# Tuning a minibinder for the nucleoid-associated protein HOK22_03495

The target is HOK22_03495, a bacterial nucleoid-associated protein.

Target sequence: MGLFGQAKDLYKLQKQAKKIKEELKNLHIEADSNGVTITINGEQEVLGVKISDEAMTQGKEELQKNLVAAFNKAIKKAQEVAAERMRGMMGDMGMDLPGLAGGGDQPKA

The site spans two helical stretches and the loop after the second. One helix offers a mix of hydrophobic side chains and lysines, while the other runs into a methionine-rich patch. Our candidate is a helical minibinder of 69 residues.

Starting binder: MSERERRERVDREFRRFMRLVFRRAREAGLLDEEGQEALRDFARWAKAYLLAQGYSPDEVIELFREAAQ

Backbone model:
Amino acid sequence: MGLFGQAKDLYKLQKQAKKIKEELKNLHIEADSNGVTITINGEQEVLGVKISDEAMTQGKEELQKNLVAAFNKAIKKAQEVAAERMRGMMGDMGMDLPGLAGGGDQPKA
Amino acid sequence: MSERERRERVDREFRRFMRLVFRRAREAGLLDEEGQEALRDFARWAKAYLLAQGYSPDEVIELFREAAQ
């Protein structure tokens, strides 16, 4: 019998989805670009923005550029966290997916 | 492992996973709102993984389309 036994396997997957979603919602992910710091959760809900005094003095166009950069960096981090949780769940079911290559991940023991 | 081997492994394992999930959902009749939400969450998280592995958005769509057959 494989890891996906009969009909209750789907119910288990639904329960795991709810658990993963709650874990992602409770994670805080920060990213910064030149004094602009964005905090989001693992479901990409924005939780806060902080702007340093230095970032405020750089002018409107530079601040806007840094905001976009910080948001995109935060989103990428959140996507990577969600991806790793999905990989872990699939691994628990016997589907061995490779880790996030190119993301700086090291083969670990 | 080469990039080609990594991509082939990801394709194989993800198609296997998604086909199983979609088939079980259809066979079990779990098309209520909670079941649909779980499937959307799985698809969104699967997309995040595939994009992180270097798939383009179009490649992700094609993989999902094939798995839903």

Everything here is computational: the structures are predicted, and a calculation, not an assay, decides each outcome. Each trial mutates the best design so far, the incumbent, and is compared with it.

## The methionine patch and the helical groove

Trial 1 is F17→L. On the binder's first helix, F17 nestles among the target's M86, M90, M93 and M95. The F17→L variant should bind the target less tightly than the incumbent. No reliable pose emerges. Methionine's flexible, sulfur-containing side chain molds well around aromatic rings, and leucine probably offers too little surface to stand in.

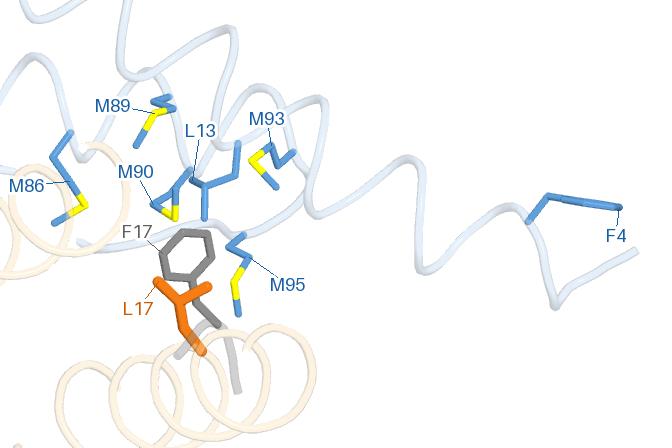
F17→L near the target's M86, M90, M93 and M95, with the old side chain gray, the new one orange and target residues blue, as in all close-ups. In every panel, a dashed line is a polar contact in that particular model; a bond that most other predictions lack is treated as absent in the text.

Trial 2 is R6→S + W45→I. The binder's R6 rests on target P98. W45, on its second helix, fills a groove lined by the target's A17, I20, K21, L24, A82 and M86, and hydrogen-bonds to E43. The short version: likely much worse binding. The complex becomes uncertain. Isoleucine can match neither the breadth nor the hydrogen bond of tryptophan, making it the natural suspect, though R6 also changes.

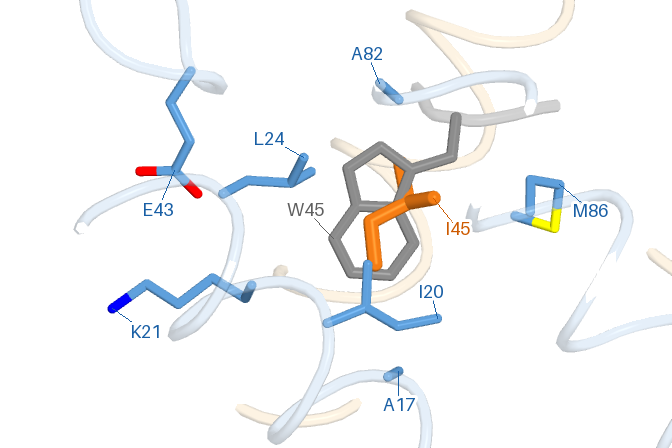
W45→I beside the target's A17, I20, K21, L24, E43, A82 and M86.

Trial 3 is R9→L + F14→V + F17→R. R9 holds the target's D96 by a salt bridge and a backbone hydrogen bond, F14 touches its M90 and L97, and F17 sits among its methionines. Given these mutations, the binder will likely bind far worse. Its placement is unresolved. Losing a charge pair, shrinking a hydrophobic side chain and putting a charge in a greasy patch could each contribute.

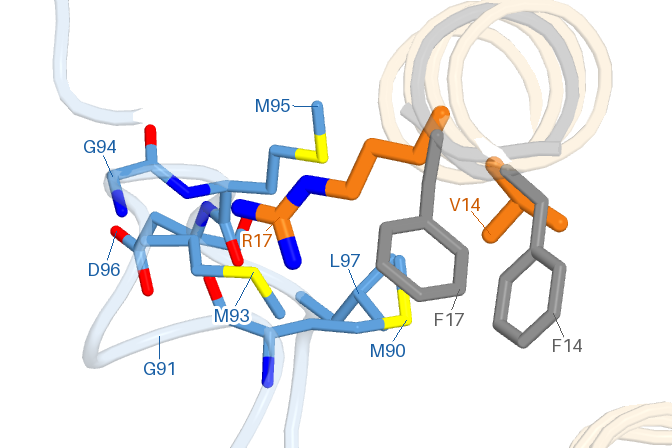
F17→R and F14→V, laid onto the earlier design's pose, near the target's M90, M93, M95 and L97.

Trial 4 is F17→I + E37→Y. Besides the ring in the methionine patch, this replaces a salt bridge between binder E37 and target K21. The variant should bind less tightly than the incumbent, and it has no dependable pose. Isoleucine may fall short as leucine does, but the missing charge is another possible cause.

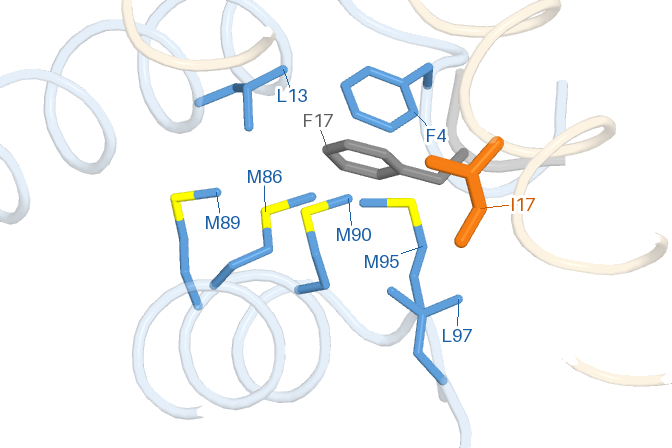
F17→I near the target's M86, M89, M90 and M95.

## Along the second helix

Trial 5 is L30→F + E37→I + A52→M. The binder's loop residue L30 touches target L10, E37 pairs with target K21, and A52 meets target L100. In short, expect much worse binding. No convincing arrangement appears. Two side chains grow and a salt bridge goes, and their effects cannot be separated.

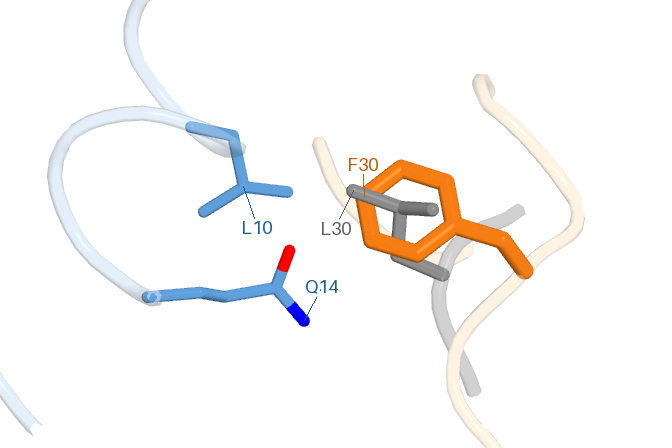
L30→F, laid onto the earlier design's pose, near the target's L10 and Q14.

Trial 6 is E37→V + Q53→K. E37 is the partner of target K21, and Q53 hydrogen-bonds to the target backbone at P98 and G99. With this pair, the binder will likely bind far worse. The pose is again in doubt. Every replacement of E37 has lost, which suggests that the lysine favors an acidic neighbor, but none is tested alone.

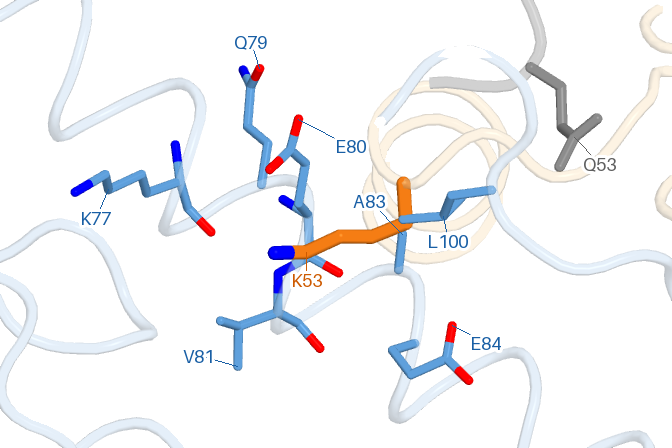
Q53→K, laid onto the earlier design's pose, near the target's Q79, E80, A83 and L100.

Trial 7 is A48→T. The binder's A48 lies against Q79 on the target's helix. This variant should bind much less tightly than the incumbent. One modest mutation is enough to leave the complex unsettled. The helices may approach too closely here for a branched side chain, and threonine is also a poorer helix former than alanine.

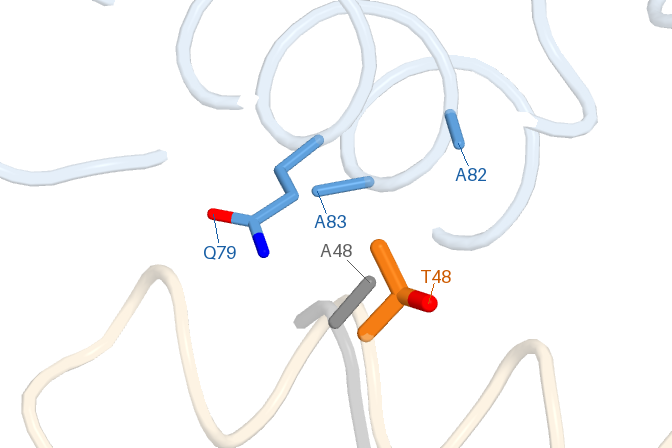
A48→T beside the target's Q79, A82 and A83.

Trial 8 is R9→Y + F14→Q + A48→S. R9 pairs with target D96, F14 covers target M90 and L97, and A48 meets target Q79. The predicted verdict is much worse binding. There is no trustworthy pose to inspect. Plausible costs include the lost salt bridge and the polar groups brought to two formerly nonpolar positions.

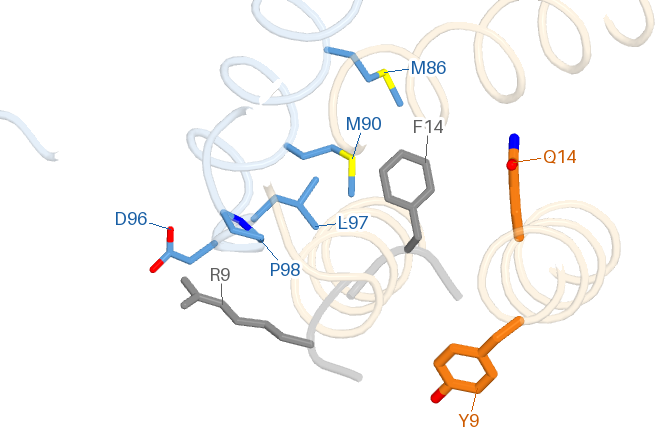
R9→Y and F14→Q, laid onto the earlier design's pose, near the target's M90, D96, L97 and P98.

Trial 9 is R44→Y + Y49→L. The binder's R44 forms a salt bridge with target E43, though it also sits near the like-charged K21. Y49 lies among the target's A83, R87, L97 and L100 and hydrogen-bonds to the P98 backbone. So mutated, the binder will likely bind far worse. It finds no firm position. Tyrosine at 49 may help hold the target's loop against its helix, and leucine lacks the reach and hydroxyl for that, though losing the E43 pairing could matter too.

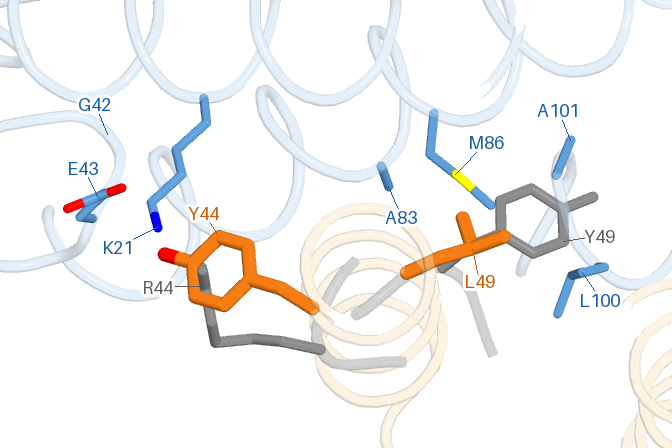
Y49→L and R44→Y with the target's K21, E43, A83, M86 and L100.

Trial 10 is D41→Y + Y49→N. D41 leans on target K21 and pairs with its charge, close to the like-charged E43, while Y49 spans the target's helix and loop. The variant should bind much less tightly than the incumbent. Its pose is unreliable. As in the previous trial, removing a salt bridge and the Y49 ring probably outweighs any relief from charge repulsion.

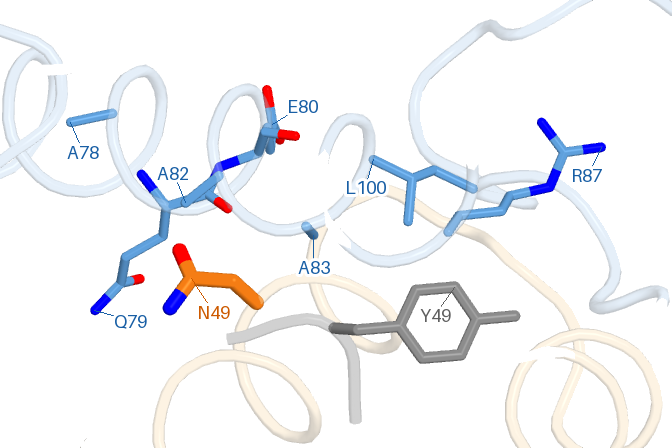
Y49→N, laid onto the earlier design's pose, near the target's A82, A83, R87 and L100.

Trial 11 is A52→T. Toward the end of the binder's second helix, A52 touches target L100. The short version: likely better binding. T52 keeps that contact and also reaches target E80. A small side chain with both a methyl and a hydroxyl seems to suit this partly polar edge. The same substitution fails at 48, so the surroundings appear decisive. A52→T joins the incumbent.

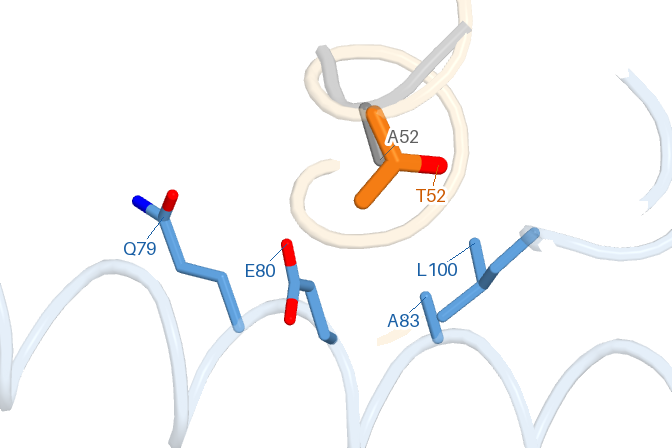
A52→T beside the target's Q79, E80, A83 and L100.

## The target's loop and hydrophobic face

Trial 12 is R6→Q + G35→D. The binder's R6 rests on target P98, and G35 only grazes target Q14. If the binder takes both mutations, it will likely bind far worse. No clear pose results. Glutamine may cover the proline less well, or aspartate may crowd a spot that held no side chain, but the contacts do not say which.

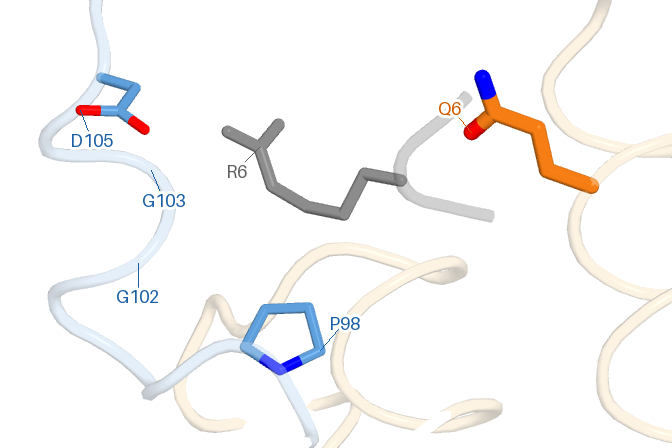
R6→Q, laid onto the earlier design's pose, near the target's P98, G102, G103 and D105.

Trial 13 is E13→Q + F17→M + F42→M. E13 touches target L97, F17 occupies the methionine patch, and F42 contacts the target's L13, A17 and M89. The variant should bind much less tightly than the incumbent. The predicted complex is ambiguous. This fits a preference for a ring at 17, although the other mutations may share the cost.

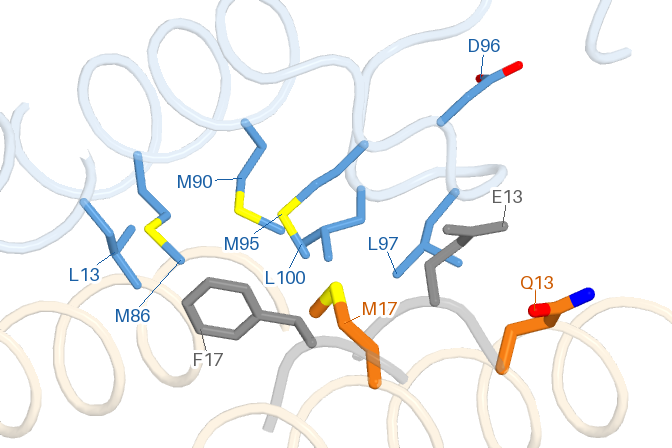
F17→M and E13→Q near the target's M86, M90, M95 and L97.

Trial 14 is F14→M + L20→M. The binder's F14 touches target M90 and L97, while L20 just brushes target M93 and M95. In brief, much better binding is likely. M14 keeps M90 but gives up L97, and M20 settles against the target's L13 and M93. Elsewhere, A48 loosens its contact with target Q79. Methionine's extra reach at 20 may extend the hydrophobic interface, and its flexibility may help at 14, but neither is tested alone. Both mutations are carried forward.

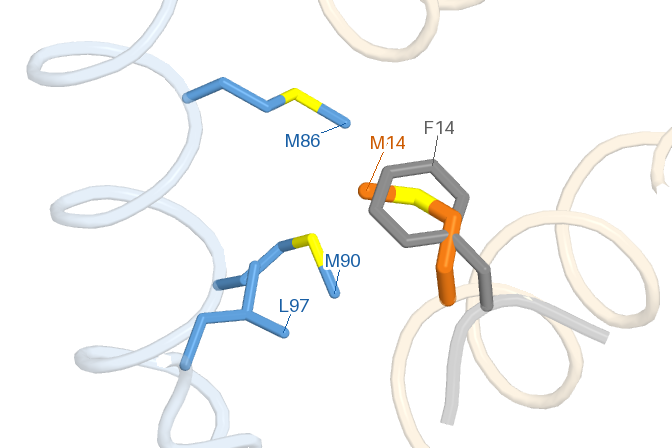
F14→M beside the target's M86, M90 and L97.

Trial 15 is A48→L + Q53→A + E62→R. A48 now skims the target's Q79, A82 and A83, Q53 hydrogen-bonds to the backbone of target G99, and E62, on the binder's third helix, has no steady target contact. With these mutations, the binder will likely bind far worse. A credible pose is lacking. Given the result for threonine at 48, crowding by leucine is a reasonable guess.

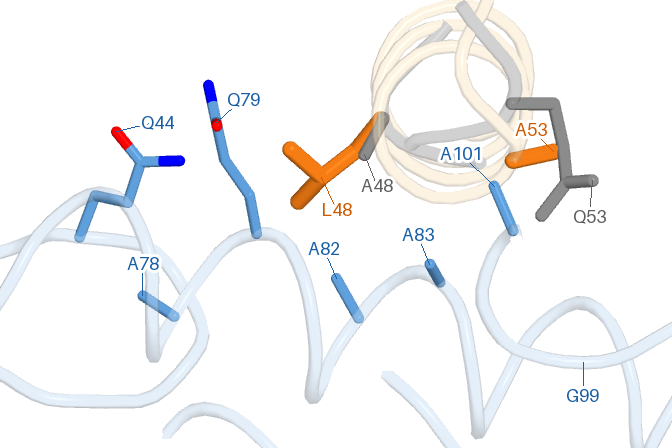
A48→L and Q53→A, laid onto the earlier design's pose, near the target's Q79, A82, A83 and G99.

Trial 16 is R24→I + F42→L + Q53→A. In the incumbent, R24 hydrogen-bonds to target Q6, F42 contacts target L13, A17 and M89, and Q53 bonds to the target's G99 backbone. The variant should bind more tightly than the incumbent. I24 lies against the target's D9 and L10, L42 keeps the phenylalanine's partners, and A53 lightly touches target L100. The binder's M20, E27 and L31 also gain contacts with target M95, Q6 and L10, respectively. The benefit may come from a closer fit along the target's first helix, though no mutation can take sole credit. All three are kept, and Q53→A looks less likely to have caused the previous loss.

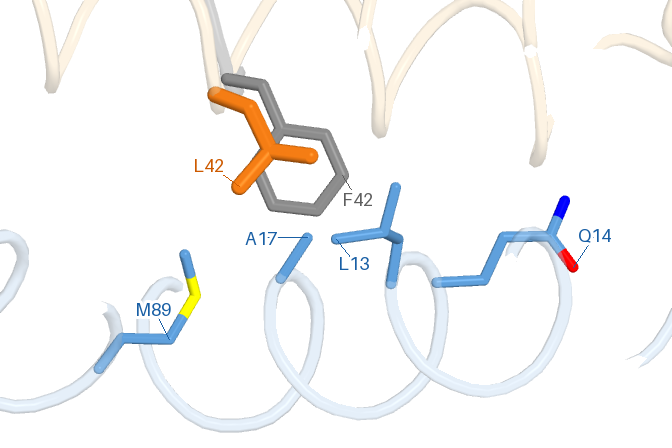
F42→L beside the target's L13, Q14, A17 and M89.

Trial 17 is M14→F + L42→W. The binder's M14 touches target M90, and L42 touches target L13, A17 and M89. The short version: likely much worse binding. F14 regains target L97, while W42 trades target A17 for M86. Along the binder's first helix, E13, F17 and M20 lose their contacts with target M95, M89 and M93, respectively. The larger rings may wedge their neighbors away from the methionine patch.

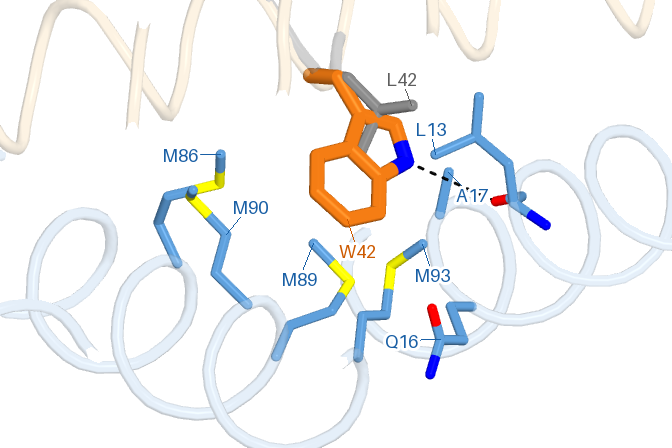
L42→W near the target's L13, A17, M86 and M89.

## What the target wants

The best design overall comes from trial 16 and carries F14→M + L20→M + R24→I + F42→L + A52→T + Q53→A. It is predicted to bind far better than the start, with a confidently modelled interface.

Final binder: MSERERRERVDREMRRFMRMVFRIAREAGLLDEEGQEALRDLARWAKAYLLTAGYSPDEVIELFREAAQ

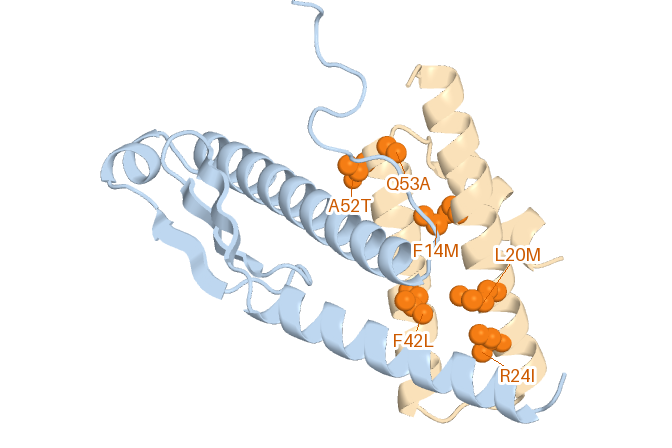
The final complex, with the target pale blue, the binder pale orange and side chains that differ from the start as orange spheres.

The predictions favor an aromatic core on the binder: F17 in the methionine patch, W45 in the helical groove, and Y49 between the target's helix and loop. Only F17 is probed alone, but every variant replacing any of them loses. Around that core, they favor nonaromatic hydrophobic side chains, with methionine at 14 and 20, isoleucine at 24 and leucine at 42, all selected in combinations.

Where the second helix approaches the target, the predictions favor alanine at 48 and threonine at 52, which in the final model touches target L100 and hydrogen-bonds to Q79. Alanine is tolerated at 53. At the rim, the favored design keeps R6 and R9 against the target's loop, E34 facing target K18, E37 and D41 facing K21, and R44 facing E43.

The changes they argue against are shrinking the core rings, enlarging 48, putting bulky rings back at 14 and 42 together, and, more tentatively, trading the charged rim for hydrophobic side chains.